Engineer: The minibinder covers a mixed surface on its target, a cupin type-2 domain-containing protein from bacteria, with acidic, basic and greasy side chains close together. These are the two chains.
Target sequence: MTVITPARLIVEESPSHAAHEPNRTLWISEAGGLTQFGAFIEVLQPGSRSSLKHWHSAEDEMVYVLEGEITLIEGDAETILRPGDAATFQAGVPVGHCLENRSAKATRCLVVGNRAAVDTITYPDLDRVCHRDRSLPDDIWTNSVGEPAPSLY
Starting binder, the first parent sequence: MEQFKGMTKKQLLEVALMVPGGQANSEMLREKSASMSLEEFRAFVEAFPEEIKEYLEWMKRKQR

The two are predicted to dock like this:
């Protein structure tokens, strides 16, 4: 059966210290048993970023704003997105991106991305590249010139 | 933390900004980065490695 109500979403919370409200991912794809792409609602608290700045060689990504204002950081550019706006990140475009909540309230975005069998994830500001083959248990990490380097994670 | 070795101040700030703590925490991190030397800021970031590690592990799970 294909209906995912809010109660069936798989919720993961960021670590929370003191009175800070956690960020959340509300996984739709996992709740529905989808395997070919990820889809979740991201709840970001004031001051939080969605990810390290990155781009993918083989995976498209889309962000659609449901609630609140979110800042898109894309290379050196910054753009405010509002409910109803979308951002798309085509695979292979070598511009690092992430989201940051610079407002005073939580934001909610729908995030969707395909899951390629083989992909590289480049973190241009950190001199790191993640080489992913989903048939293998572990990612392989290098710097930007292909030398072995520690995982960011 | 081994992944922090050799990082510039800009790189350290980018990693530290992943730690949730609200808007005031992000402003504090940017202020510290701007006012501290590289050695001082590295020591500052390394003083809370458990928060950084926990948040990075959560981010890793989002990468599935």
């Amino acid at each position: 059966m294909t209906v995912i109500t809010p109660a069936r979403l798989i919720v993961e919370e960021s670590p929370s210290h003191a009175a800070h409200e956690p960020n959340r991912t509300l996984w739709i794809s996992e709740a529905g048993g989808l395997t070919q792409f990820g889809a979740f609602i991201e709840v970001l608290q004031p001051g939080s970023r969605s990810s390290l700045k990155h781009w993918h060689s083989a995976e498209d990504e889309m962000v659609y704003v449901l609630e609140g204002e979110i800042t898109l950081i894309e290379g050196d550019a910054e753009t405010i997105l509002r409910p109803g706006d979308a951002a798309t990140f085509q695979a292979g475009v070598p511009v690092g991106h992430c989201l940051e909540n610079r407002s005073a309230k939580a934001t909610r975005c729908l995030v969707v991305g395909n899951r390629a069998a083989v992909d590289t994830i480049t973190y241009p500001d950190l001199d790191r590249v993640c080489h992913r083959d989903r048939s293998l248990p572990d990612d392989i990490w290098t710097n930007s010139v292909g030398e072995p380097a520690p995982s960011l994670y | 933390m081994e992944q922090f070795k050799g990082m510039t101040k800009k790189q350290l700030l980018e990693v530290a900004l992943m730690v949730p703590g609200g808007q005031a925490n992000s402003e504090m991190l940017r202020e510290k980065s701007a006012s501290m030397s590289l050695e001082e800021f590295r020591a500052f970031v390394e003083a809370f490695p458990e928060e950084i590690k926990e948040y990075l592990e959560w981010m890793k799970r989002k990468q599935r």
What does the binder touch?

Analyst: Its last helix and C-terminal loop cover most of the patch. Binder Arg64 forms salt bridges with target Glu12 and Glu30, Lys62 forms one with Glu42, and Trp58 lies on Glu13, Ser14, Pro15 and Asn23. The first helix covers Leu126, Leu52 and Arg49. All of these structures and outcomes are computed, not measured: they are what a structure prediction model expects, and real binding may differ.

Engineer: The first trial is K62Y, in helix 4. Lys62 contacts target Thr25, pairs with Glu42 and hydrogen-bonds to the backbone of Ser50. How does Tyr62 compare?

Analyst: It ranks level with the parent sequence, which stays in place. Tyr62 gives up the salt bridge but rests against Phe40, Glu42, Ser50 and Ser51. The broader aromatic contact probably makes up for the lost charge pairing.

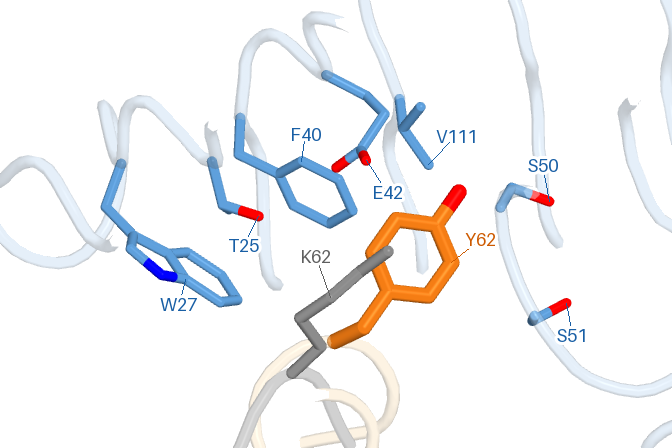
K62Y, with the old side chain in gray, the new one in orange and target residues, including Glu42, Phe40 and Ser50, in blue. In every panel, a dashed line is a polar contact in that particular model; the discussion ignores those that don't recur across predictions.

Engineer: Next is K60E, also in helix 4. What does Lys60 do there?

Analyst: It lies against target Tyr153. With the mutation, the modelled interface deteriorates, so Lys60 stays. The model finds no dependable position for Glu60, which leaves no new contacts to read. Glutamate is shorter and reverses the charge, so it may simply be a poorer partner for the tyrosine.

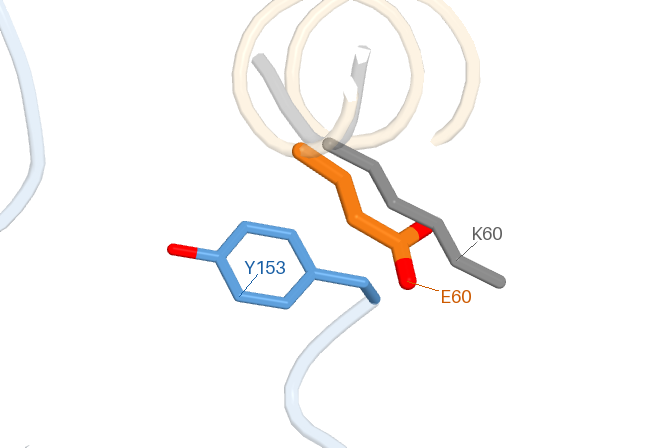
K60E beside target Tyr153.

Engineer: V15E moves to helix 1, where Val15 touches target Leu126. Does a charged residue work here?

Analyst: The mutation is predicted to impair binding, and the parent sequence is kept. Glu15 has no reliably modelled placement either. A likely reason is polarity: a negative charge gains little beside a leucine, and target Asp125, also negative, is next to it in sequence.

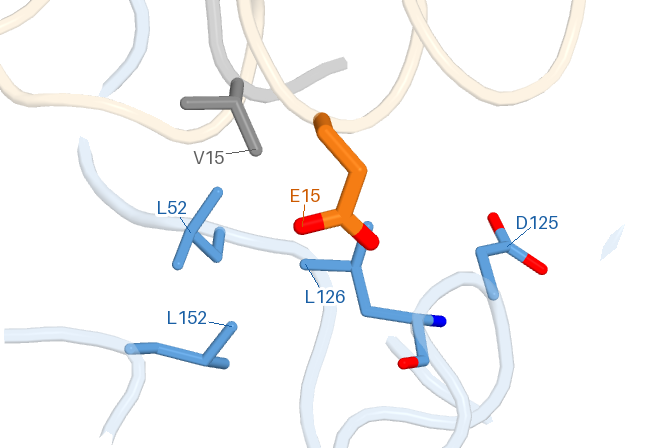
V15E, laid onto the earlier design's pose, near target Leu52, Asp125, Leu126 and Leu152.

Engineer: And Q23Y, in helix 2? Gln23 makes only marginal contact with target Gly47 and Arg102.

Analyst: There is no real change in rank, and the parent sequence carries on. Tyr23 just grazes Pro46. The larger ring finds little to cover, which fits the flat result.

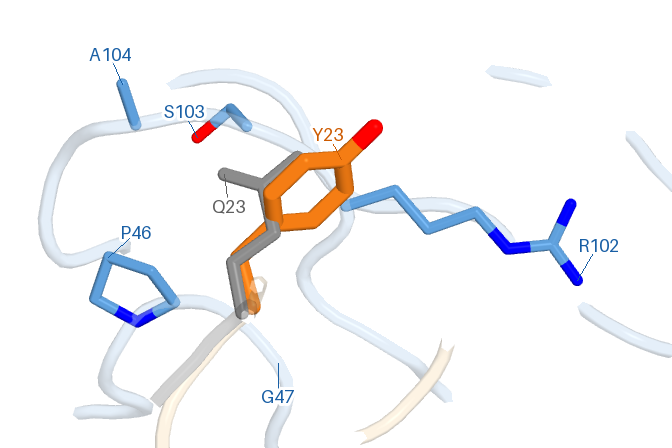
Q23Y near target Pro46, Gly47, Arg102, Ser103 and Ala104.

Engineer: M7F sits in the loop before helix 1. Met7 only brushes target Leu152. What follows from the change?

Analyst: This variant ranks higher and becomes the new parent sequence. Phe7 settles against Leu126, and the backbone of binder Gln3 gains a hydrogen bond to target Arg128. The larger, aromatic side chain probably gives Leu126 a better greasy neighbor.

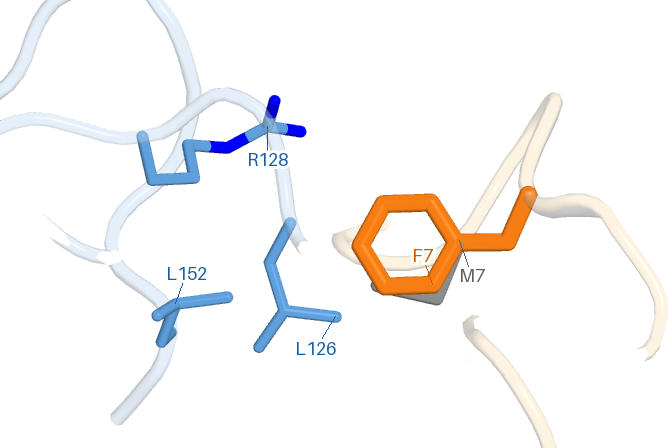
M7F near target Leu126, Arg128 and Leu152.

Engineer: Position 23 returns with Q23K. In the new parent, Gln23 contacts target Pro46 and hydrogen-bonds to the backbone of Arg102 and Ser103. What does lysine do?

Analyst: It leaves the ranking essentially where it was, so Gln23 remains. Lys23 keeps only the bond to the Arg102 backbone, and binder Gly22 loses its backbone hydrogen bond to target His20. These losses seem to cost little in the prediction; the contacts don't say why.

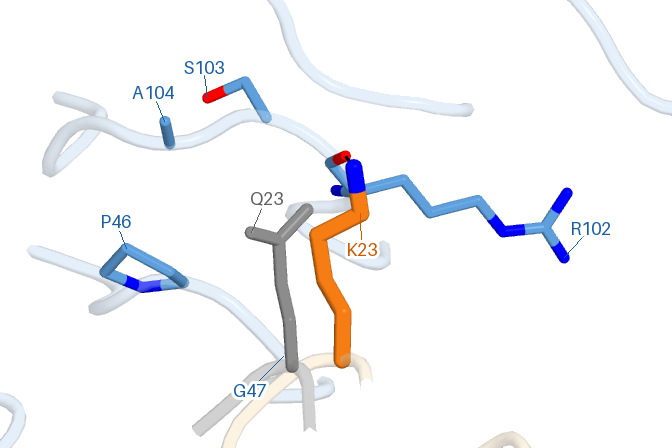
Q23K near target Pro46, Gly47, Arg102, Ser103 and Ala104.

Engineer: Then M18N, in helix 1. Met18 covers target Arg49, Ser51 and Leu52. Can a smaller polar residue replace it?

Analyst: Not according to the model, which ranks the variant lower; the parent sequence is unchanged. Asn18 still reaches Arg49 and Leu52 but not Ser51. Further away, Gln3 loses its bond to Arg128, Trp58 its bond to the Glu13 backbone, and Met59 its contact with Ser50. Asparagine probably offers too little greasy surface for Leu52.

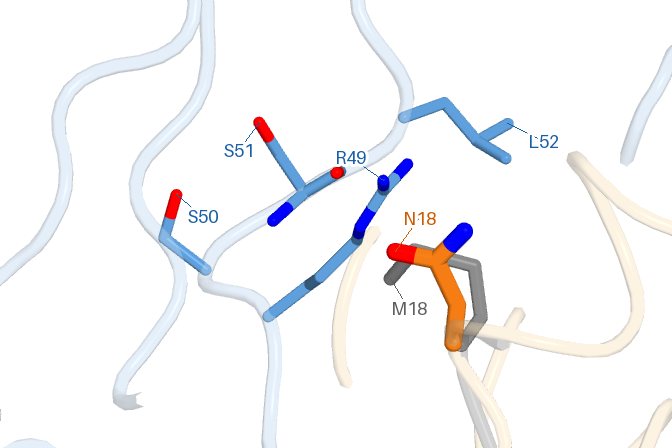
M18N near target Arg49, Ser50, Ser51 and Leu52.

Engineer: L56P puts a proline in helix 4, where Leu56 rests on target Tyr153. What happens?

Analyst: Binding is predicted to weaken, and Leu56 is retained. Pro56 still touches Tyr153, but Gly22 loses its bond to His20 and binder Tyr55 its bond to Asn23. Since proline generally disrupts helices, the likelier problem is the helix itself rather than the contact with Tyr153.

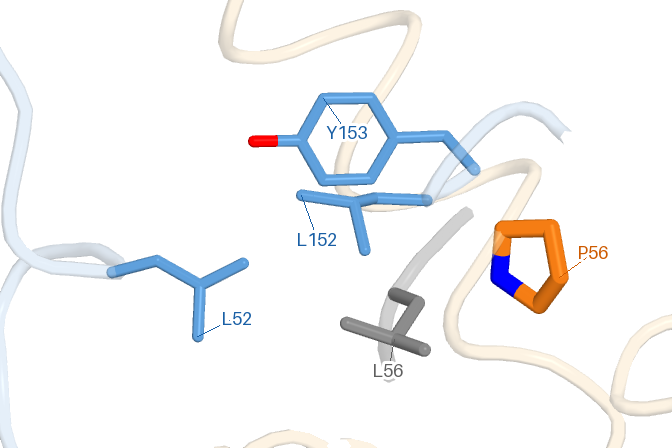
L56P near target Leu52, Leu152 and Tyr153.

Engineer: N25G, in helix 2, changes a residue with no steady contact to the target. Does it matter?

Analyst: It does: the modelled interface improves, and Gly25 joins Phe7 in the parent sequence. Yet Gly25 has no steady contact either, and the one change elsewhere is a loss, Gly22's backbone bond to His20. The contacts don't explain this gain.

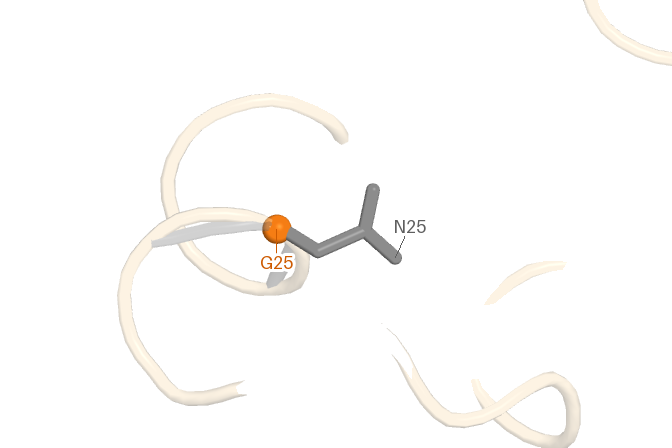
N25G, with no target residue close enough to be drawn.

Engineer: For Q11V, in helix 1, the old residue hydrogen-bonds to the backbone of target Asp125 and also lies on Leu126. Is the polar group needed?

Analyst: It appears so, because the variant ranks lower and Gln11 stays. Val11 keeps the Leu126 contact but cannot make the side-chain hydrogen bond. Lys10 moves onto Asp125, while Gln3 loses Arg128, Phe7 loses Leu126 and Gln23 loses the Ser103 backbone. The missing polar group is the simplest explanation, though the wider shifts may contribute.

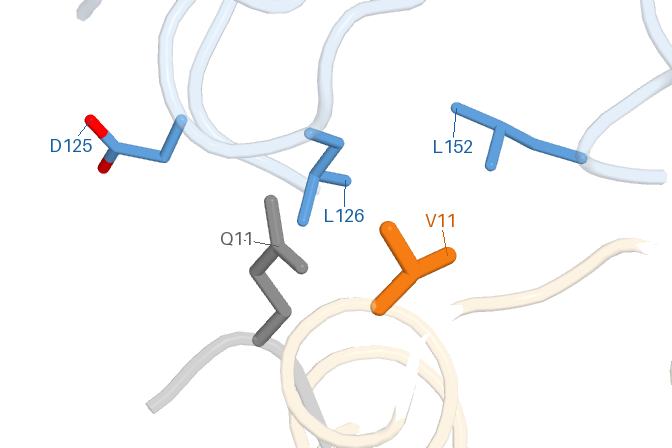
Q11V near target Asp125, Leu126 and Leu152.

Engineer: R64V is at the C-terminal end. Arg64 pairs with target Glu12 and Glu30, covers Trp27, and its backbone bonds to Arg115 and Arg134. And valine?

Analyst: The mutation is predicted to weaken binding, leaving the parent sequence as it is. Val64 shifts to Gly38 and Phe40, and Gln63 loses its backbone bond to Arg132. An uncharged side chain cannot pair with the two glutamates, which probably accounts for much of the loss.

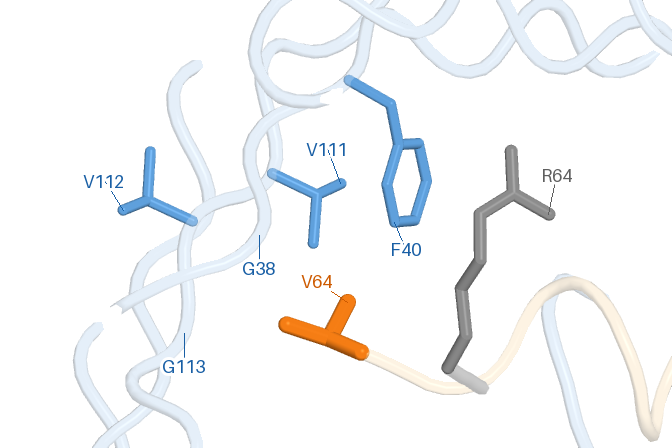
R64V, with the old binder laid onto the new pose, near target Gly38, Phe40, Val111, Val112 and Gly113.

Engineer: Q3L changes the N-terminal loop. Gln3 uses its backbone, not its side chain, to bond to target Arg128. Does a greasy side chain add anything?

Analyst: It adds contacts, but the variant still ranks below the parent sequence, which is kept. Leu3 lies on Leu152, Val15 touches Leu126, and Gln23 touches Ser103. The backbone bond to Arg128 disappears. Losing it may outweigh the extra greasy contact.

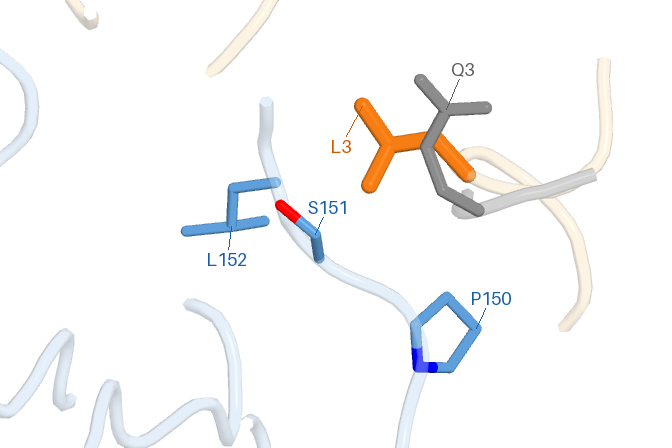
Q3L near target Pro150, Ser151 and Leu152.

Engineer: Position 15 comes up again with V15Y. In the current parent, Val15 has only a slight contact with target Leu52. What does tyrosine bring?

Analyst: A contact with Leu152 and a hydrogen bond to its backbone, but only alongside a steep fall: the variant ranks far lower, and Val15 stays. Gln3 loses Arg128, Met18 loses Arg49, and Tyr55 loses Pro15. Tyrosine is much larger than valine, so it may be crowding its neighbors out of place.

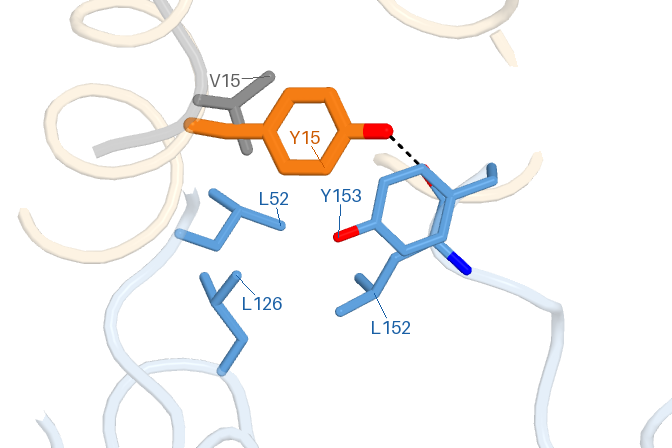
V15Y near target Leu52, Leu126, Leu152 and Tyr153.

Engineer: L56I is a gentler change than the proline. Leu56 still rests on target Tyr153. Is isoleucine equivalent?

Analyst: Far from it: the modelled interface deteriorates sharply, and the parent sequence holds. Ile56 keeps the Tyr153 contact, while Gln3 loses Arg128 and Phe7 loses Leu126. Size and polarity barely change, so the local contact doesn't explain so large a drop.

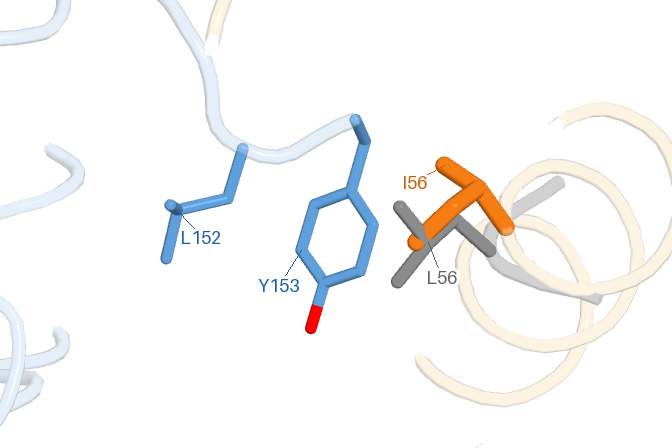
L56I near target Leu152 and Tyr153.

Engineer: Y55Q, in helix 4, replaces a tyrosine that touches target Ser14 and Pro15 and hydrogen-bonds to Asn23. How does glutamine fare?

Analyst: It is predicted to improve binding, and Gln55 enters the parent sequence with Phe7 and Gly25. Gln55 hydrogen-bonds to the backbone of Pro15, while binder Ser26 loses its bond to the Gly47 backbone. A smaller polar side chain may suit this spot, but with fewer contacts overall, the reason stays uncertain.

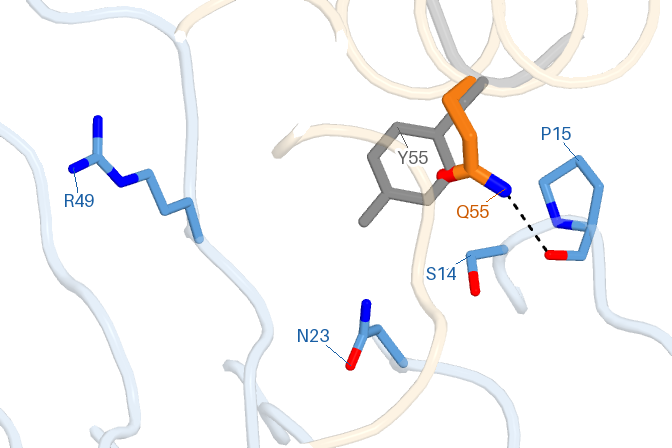
Y55Q near target Ser14, Pro15, Asn23 and Arg49.

Engineer: F7M puts methionine back at position 7, now alongside Gly25 and Gln55. Phe7 lies on target Leu126. Does the phenylalanine still matter?

Analyst: Very much: binding is predicted to weaken by a large margin, so Phe7 stays. Met7 has only a faint contact with Leu126, and Gln3's bond to Arg128 goes too. This mirrors the earlier change at this position, and again points to the value of an aromatic side chain beside Leu126.

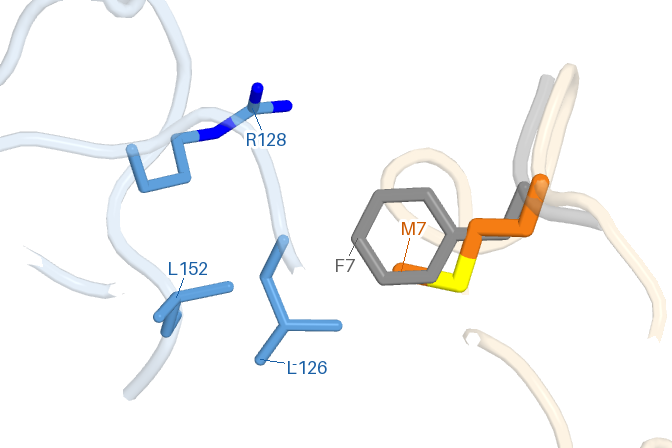
F7M near target Leu126, Arg128 and Leu152.

Engineer: K62R keeps the positive charge. Lys62 touches target Thr25, pairs with Glu42 and bonds to the Ser50 backbone. Is arginine as good?

Analyst: It ranks lower, and Lys62 is kept. Arg62 makes all the same contacts. Elsewhere, Met59 trades Ser50 for Tyr153, Gln63 gains a hydrogen bond to Tyr153, and Gln55 loses its bond to the Pro15 backbone. Arginine's greater bulk may disturb these neighbors.

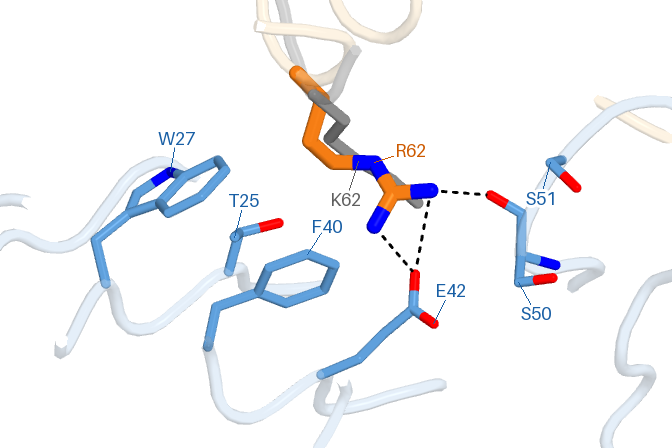
K62R near target Thr25, Trp27, Phe40, Glu42, Ser50 and Ser51.

Engineer: Which sequence stands at the end?

Analyst: The parent sequence with M7F, N25G and Y55Q, which ranks far higher than the starting binder. Its interface is modelled with confidence.
Final binder: MEQFKGFTKKQLLEVALMVPGGQAGSEMLREKSASMSLEEFRAFVEAFPEEIKEQLEWMKRKQR

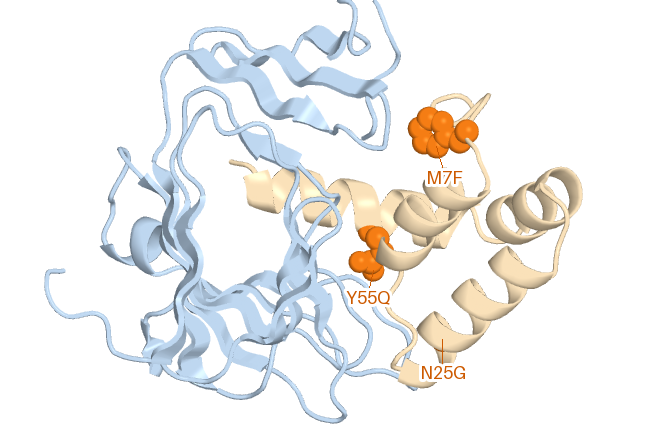
The whole final complex, with the target in pale blue, the binder in pale orange and the side chains that differ from the start as orange spheres.

Engineer: What does this target want from a binder?

Analyst: Around target Leu126, the predictions favor an aromatic side chain at position 7, supported by trials in both directions. They favor glutamine at 11, which combines contact with Leu126 and a hydrogen bond to the Asp125 backbone. At 15 they favor a small greasy residue over a charged or bulky one, and at 18 a methionine that can cover Leu52 and Arg49. Position 3 works through its backbone, so a greasier side chain there is no gain.

At the other end, the acidic residues Glu12 and Glu30 favor arginine at 64. Facing Glu42, lysine at 62 does well, but charge isn't the whole story: tyrosine matches it and arginine falls short. Beside Tyr153, lysine is favored over glutamate at 60, and leucine at 56 over both proline and isoleucine. Glutamine is favored over tyrosine at 55, near Pro15.

Position 23 tolerates tyrosine and lysine, each tried in a different parent. Glycine at 25 helps for reasons the contacts don't reveal. Trp58 and Met59 also sit in the interface, but neither is varied, so their importance is untested.

The main things to avoid are a negative charge at 15 or 60, the loss of the positive charge at 64, and proline within helix 4. New contacts are also a poor guide alone: Q3L and V15Y both gain some and still rank lower.